# Fitting a minibinder to a DUF2505 protein

A glutamate set among hydrophobic side chains is the most distinctive residue of this site on the target, a DUF2505 domain-containing protein from Actinomycetota. The binder is a 63-residue miniprotein with two helices and a short C-terminal tail.

Target sequence: MRRSGSSAETGYHSPVGRIGKTSLMEILCKHTFDAPIEACWDMFHDPASHEAKFIAMGHRDLEVISCDETETSLRIVIDRLVDVEVPGFAKRIIKPTNTLRSTDEWRSNGDGTYSGNFELVTKGVPIQITGSTALAQAAGKKSATPTLYEVRIELSVNVPLIGGKIANFSKGIVTDQLEMEFKLGDDWLASH

Starting binder: MRRITAKEFEKLYRKAAKEVIEEIRKRAEEEGESEEEIEEIIEEALPKLYRILNFIRQAVFGL

Folding the sequences together gives this model.
């Protein structure tokens, strides 16, 4: 094992060419809120904003499993049901209802910035979704002081042979979903 | 705010399924799998693909 080139002898490489290997993908999305960072923090620190987002997206039967709030932090766990339209080719074989659990954590960093972590869990789907969030004041030259919102998502797809392909197709869907959620944040800030 | 429709998802799934089938065939042929084994692998993989993509399109991350 003294050669430092490609390691053909070990034969193991992360996700390319590996049967049974978990495929990991990171997705980075950025958004600018047209609001001061304190207003954006107030939104994410408020349990009601988290519930409102799920309701606006059409989720139902929301249940707050736990909610631990301090002046500088929030940890909220919400279960809910999701109904989605099932394509005609799948109507006879797929139940279009799923239970989702979200865990969201937010905290003040003590330096005028804020950060968080999240996890989305469901039963019986071989994918793991976690990530992190950050708020920082954007360097602006306008009278408004916009807030930069950064979201980093990690997708782990636990399907042999095809995990990488599934992760690639998932990226576009995740990005589109996040854009809708960013819009909901914009709407909340505009009305609160 | 617009959720992906069932028709849009069907198109996405069909494209994904085609690419998944091509990847399975490529790797299975590299491993020397028979056509019968390739077909079985495909039959097992496609429902998982559907379930994962369907889950992700339902997912509201709460972000």
């Amino acid at each position: 094992m003294r050669r430092s080139g490609s390691s053909a002898e070990t034969g193991y490489h992360s996700p390319v060419g590996r049967i049974g290997k978990t495929s990991l993908m990171e997705i980075l999305c950025k958004h600018t809120f047209d609001a001061p960072i304190e207003a954006c923090w107030d939104m994410f620190h408020d349990p009601a904003s988290h519930e409102a987002k799920f309701i606006a997206m059409g989720h139902r039967d929301l249940e707050v499993i736990s909610c631990d709030e301090t002046e500088t932090s929030l940890r909220i766990v919400i279960d809910r049901l999701v109904d989605v339209e099932v394509p005609g080719f799948a109507k006879r074989i797929i139940k279009p209802t799923n239970t989702l659990r979200s865990t969201d954590e937010w905290r003040s960093n003590g330096d005028g910035t804020y950060s968080g972590n999240f996890e989305l869990v469901t039963k019986g789907v071989p994918i793991q979704i976690t990530g992190s969030t950050a708020l920082a004041q954007a360097a602006g030259k306008k009278s408004a002081t916009p807030t930069l919102y950064e979201v980093r998502i990690e997708l782990s797809v636990n399907v042999p042979l095809i995990g990488g392909k599934i992760a690639n197709f998932s990226k576009g869907i995740v990005t589109d979903q996040l854009e809708m959620e960013f819009k909901l944040g914009d709407d909340w800030l505009a009305s609160h | 705010m617009r959720r992906i429709t069932a028709k849009e998802f069907e198109k996405l799934y069909r494209k994904a399924a085609k690419e998944v089938i091509e990847e399975i065939r490529k790797r299975a042929e590299e491993e020397g799998e028979s056509e019968e084994e390739i077909e079985e692998i495909i039959e097992e993989a496609l429902p998982k693909l559907y379930r994962i993509l369907n889950f992700i399109r339902q997912a509201v991350f709460g972000l």

All structures and binding changes here are computed, not measured, and reflect how a structure prediction model rates each variant's interface. Each edit is made on the current lead, initially the starting binder.

## 1. F61S

What happens when F61S puts serine in the binder's tail? Predicted affinity is lower. Phe61 fills a pocket that includes the target's Phe118, Leu120, Ile129, Ile153, Val174 and Leu178, and its backbone hydrogen-bonds to Glu181. Serine gives all this up and touches Met57 instead, probably because it is too small and polar for the pocket.

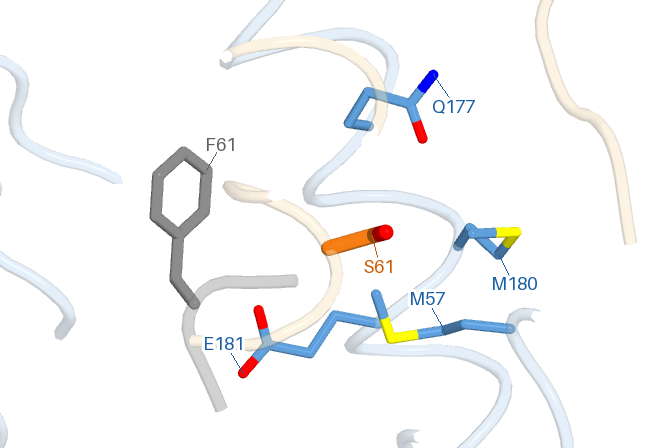
F61S, with the old binder laid onto the new pose, the old side chain gray, the new one orange and target residues Met57, Gln177, Met180 and Glu181 blue. Throughout, dashed lines are the polar contacts of just the one model drawn; only those that persist from model to model count as bonds in the text.

## 2. A6T

How does A6T fare in the first helix? It is predicted to be neutral. Both residues lie against the target's Glu85 and hydrogen-bond to it, alanine through its backbone, so threonine seems to add little.

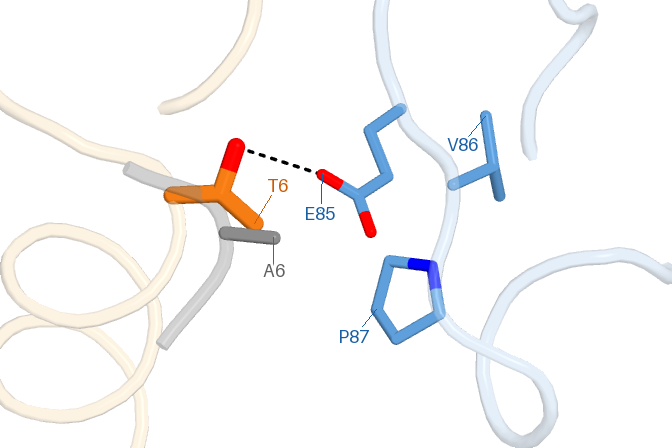
A6T beside target residues Glu85, Val86 and Pro87.

## 3. E19Q

What follows from removing a charge with E19Q? Predicted affinity is about the same. This first-helix position loses its salt bridge to the target's Lys165 but still rests on Phe169, suggesting that the ion pair contributes little.

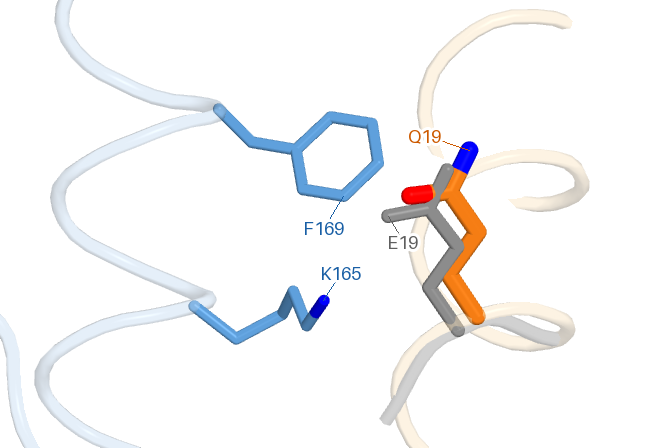
E19Q with target residues Lys165 and Phe169.

## 4. A59T

What does A59T do at the start of the tail? The variant scores level with the current lead. Alanine's backbone hydrogen bond to the target's Gln177 gives way to glancing contacts with Leu100, Leu120 and Gln177.

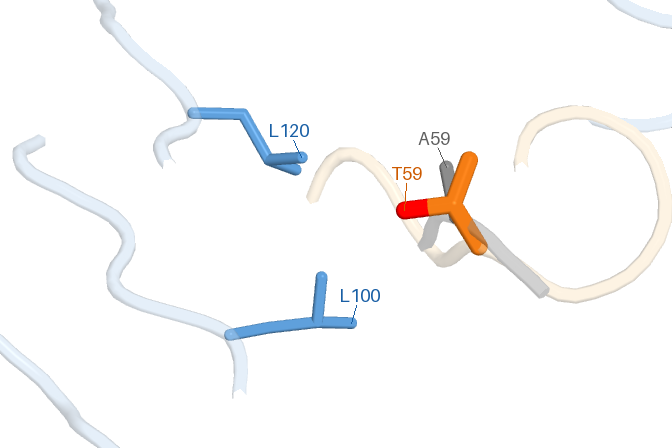
A59T near target residues Leu100 and Leu120.

## 5. A6P

How does the first helix take A6P? Affinity is expected to hold steady. Proline has no backbone NH and loses the hydrogen bond to the target's Glu85, though it stays in contact. The binder's Arg57 trades its own hydrogen bond to Glu85 for a salt bridge, which may compensate.

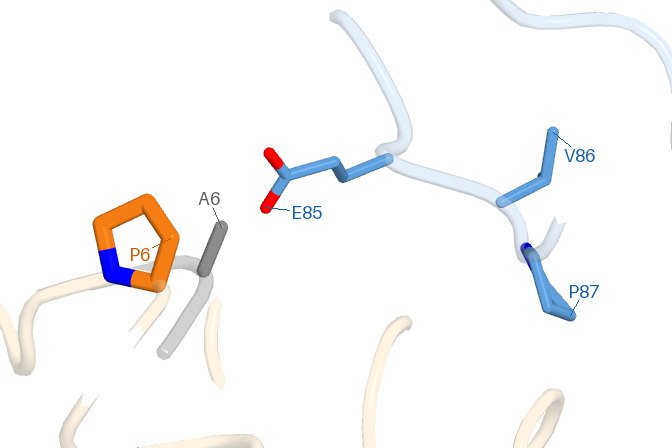
A6P beside target residues Glu85, Val86 and Pro87.

## 6. I24L

Does moving a side-chain branch with I24L matter? The edit is predicted to be neutral. Leucine keeps this first-helix position against the target's Ile162 and also reaches Leu161, with no evident benefit.

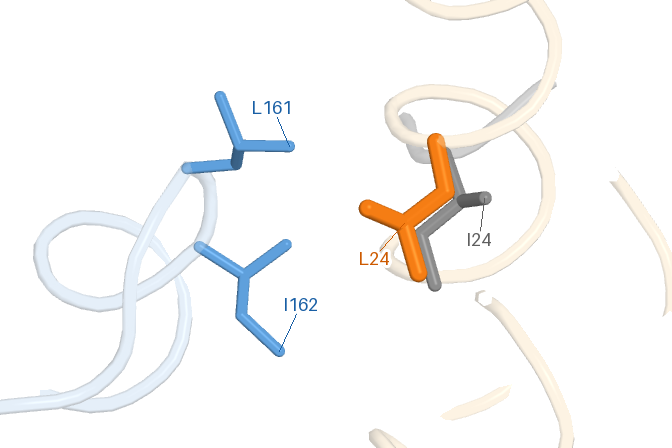
I24L with target residues Leu161 and Ile162.

## 7. R3Y

What comes of R3Y, near the binder's N-terminus? Predicted affinity is essentially unchanged. Tyrosine preserves the hydrogen bond to the backbone of the target's Met57 and adds another to His59, which may merely replace bonds to water. The starting binder remains the current lead.

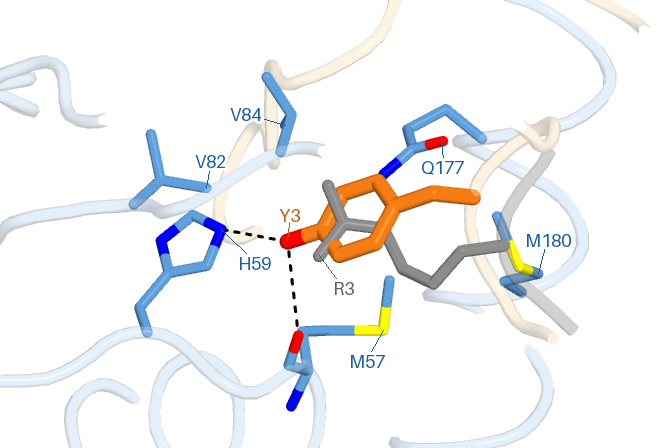
R3Y among target residues including Met57, His59 and Met180.

## 8. L63Y

How does the tip of the tail respond to L63Y? The edit is expected to enhance affinity, and this variant becomes the current lead. Leu63 touches the target's Phe118 and Leu178, with backbone hydrogen bonds to Lys53, Tyr149 and Glu181. Tyrosine settles elsewhere, against Met43, Phe44, Ser49, Lys53, Leu184 and Gly185, and bonds backbone to backbone with Phe182. The binder's Pro47 and Tyr50 also gain contact with the target's Ile93, so the benefit may not be purely local.

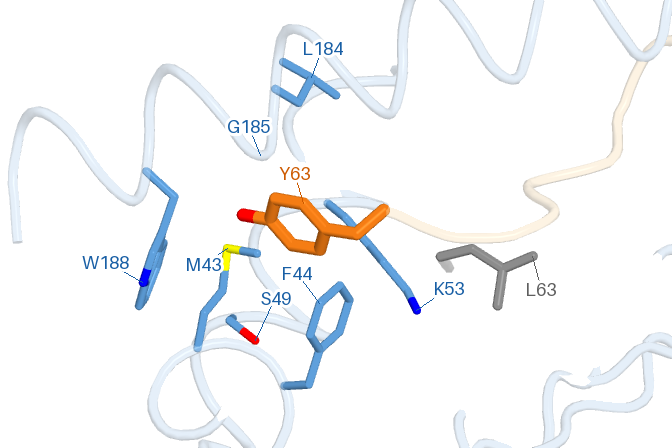
L63Y with target residues including Met43, Phe44, Lys53 and Leu184.

## 9. Y63A

What if Y63A trims that ring to a methyl group? Predicted affinity is higher, and Ala63 is carried forward in the current lead. Backbone hydrogen bonds to the target's Lys53 and Glu181 return, and alanine touches Val151. The binder's Val60 also regains contact with the target's His59 and hydrogen-bonds to Arg80. Size alone cannot explain why both tyrosine and alanine score above leucine; how the whole tail sits may matter more.

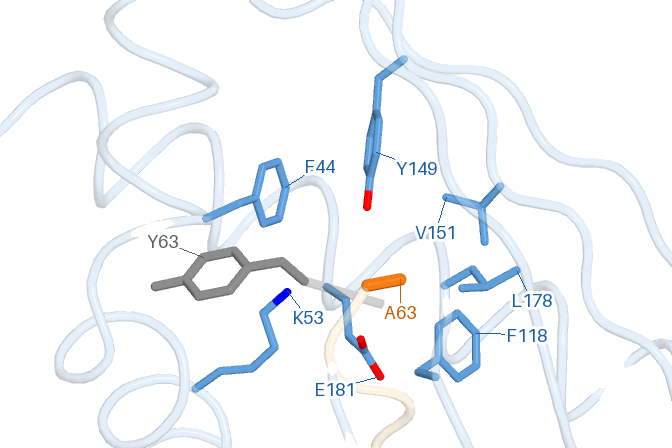
Y63A with target residues including Lys53, Val151 and Glu181.

## 10. F55I

What does F55I do in the second helix? The variant is expected to be a much weaker binder. Phe55 spans the target's Leu100, Leu120, Val121, Thr122, Val125, Ile127 and Ile129, whereas isoleucine reaches only Asn98 and Val125. This broad patch seems to need the ring's reach as well as its hydrophobicity.

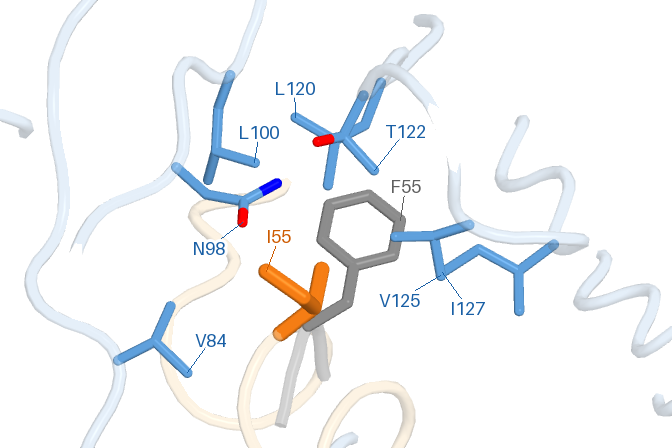
F55I with target residues including Asn98, Leu100, Leu120 and Val125.

## 11. E10R

What is the effect of reversing a first-helix charge with E10R? It is predicted to be strongly deleterious. Glu10 lies against the target's Pro87 and Phe89, while arginine finds no lasting partner. The binder's Tyr50 also parts from the target's Phe89 and Ile93. A looser hold on this stretch may be responsible, though the contacts do not show why charge would matter.

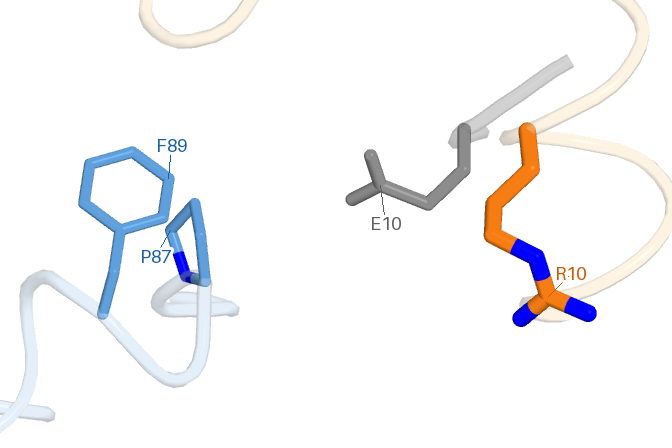
E10R near target residues Pro87 and Phe89.

## 12. V60F

How does the tail handle the larger side chain of V60F? The variant scores far below the current lead. Val60 nestles among the target's Lys53, Phe54, Met57, His59 and Glu181. Phenylalanine moves instead to Leu120, Ile129, Val174 and Gln177, and the binder's Phe61 loses the target's Phe118, Ile129 and Ile153. The new ring apparently displaces its neighbor.

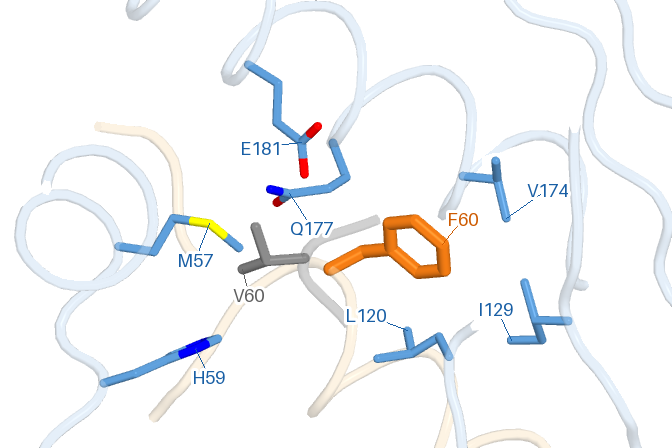
V60F with target residues including Met57, His59, Ile129 and Val174.

## 13. G62I

What happens when G62I adds a side chain to the tail? Predicted affinity is far lower. Isoleucine keeps glycine's backbone hydrogen bond to the target's Glu181, adds another to Lys53, and touches Phe118, Tyr149, Val151 and Leu178. These gains do not explain the result; perhaps the tail needs glycine's backbone freedom.

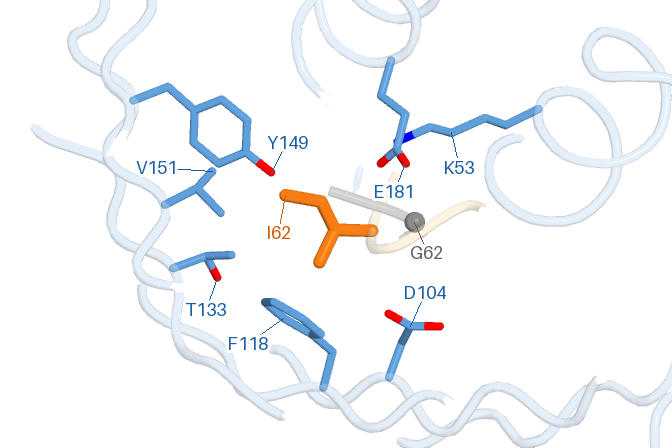
G62I with target residues including Lys53, Phe118, Tyr149 and Glu181.

## 14. R57Y

How does R57Y fare late in the second helix? It is expected to reduce affinity sharply. Arg57 leans on the target's Val84, while tyrosine only grazes Ile173. The binder's Glu10 also loses the target's Pro87 and Phe89, again suggesting a disturbed fit along that stretch.

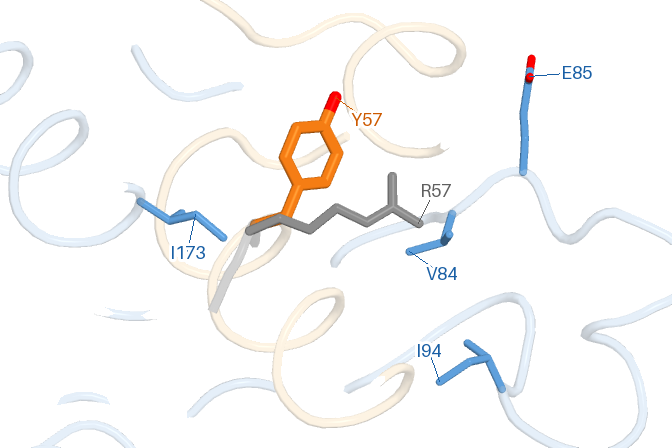
R57Y with target residues Val84, Glu85, Ile94 and Ile173.

## 15. R51K

What does exchanging basic residues with R51K change? The variant scores about even with the current lead, which keeps arginine. Lysine lacks the hydrogen bond to the backbone of the target's Ile93 but still touches Ile93 and Val125, apparently enough at this second-helix position.

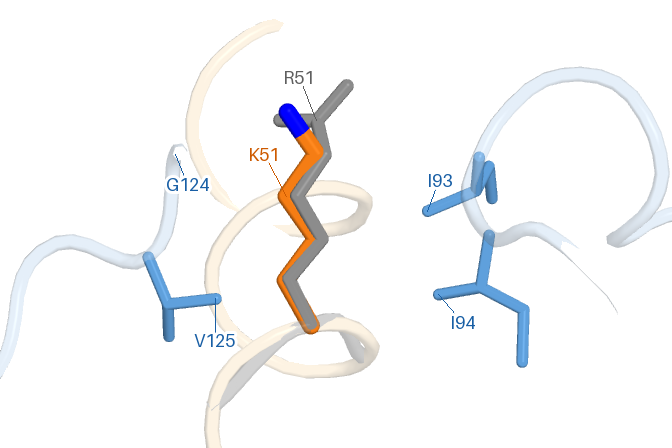
R51K with target residues Ile93, Ile94, Gly124 and Val125.

## 16. F61R

What if F61R brings a positive charge to the tail? The edit is predicted to be highly deleterious. Arginine leaves phenylalanine's hydrophobic pocket and forms a salt bridge with the target's Asp104, close to the like charge of Lys53. That ion pair probably cannot repay the lost burial.

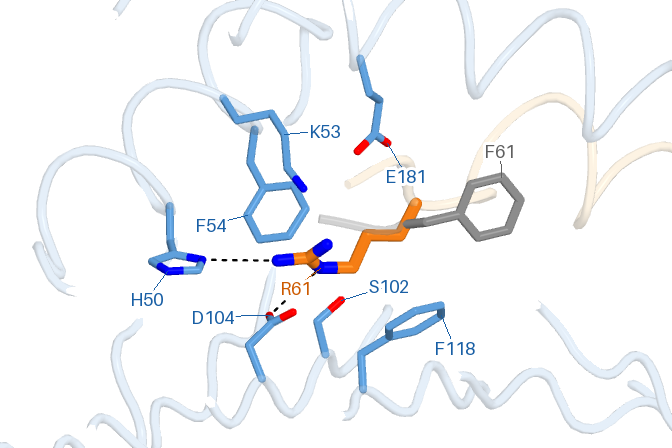
F61R with target residues including Lys53, Asp104 and Phe118.

## 17. F55D

How does the second helix respond to F55D? Predicted affinity is much lower. Aspartate hydrogen-bonds to the target's Asn98 but abandons the patch around Leu100, Leu120 and Ile127. As with isoleucine, lost coverage is the likely cause, and a charge is also costly to bury.

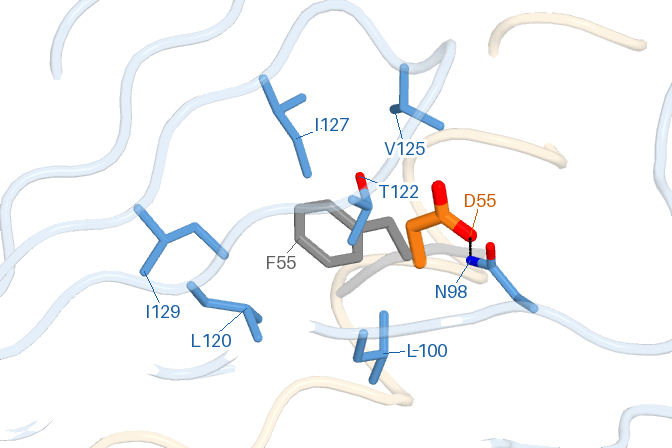
F55D with target residues including Asn98, Leu100, Leu120 and Ile127.

## What does this target want from a binder?

The best design is variant 9, which differs from the start only by L63A and is expected to be a far stronger binder, with a confidently predicted interface.

Its sequence: MRRITAKEFEKLYRKAAKEVIEEIRKRAEEEGESEEEIEEIIEEALPKLYRILNFIRQAVFGA

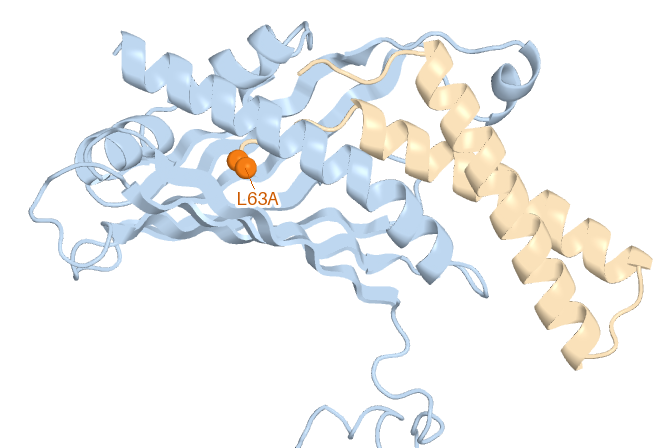
The whole final complex, with the target pale blue, the binder pale orange and the L63A side chain as orange spheres.

The predictions favor two aromatic anchors on the binder: Phe55 across the target's Leu100, Leu120 and Ile127, and Phe61 in the pocket formed by Phe118, Ile153 and Leu178. The smaller or charged replacements tried there all lower predicted affinity. Around the binder's Phe61, the favored tail is compact, with Val60, Gly62 and Ala63 offering backbone hydrogen bonds to the target's Arg80, Glu181 and Lys53.

The predictions also favor keeping the binder's Glu10 and Arg57 against the target's Val84 to Phe89 stretch, while binder positions 3, 6, 19, 24, 51 and 59 tolerate the edits tried. They argue against added bulk at binder positions 60 and 62, and against trading a buried ring for a new hydrogen bond or salt bridge.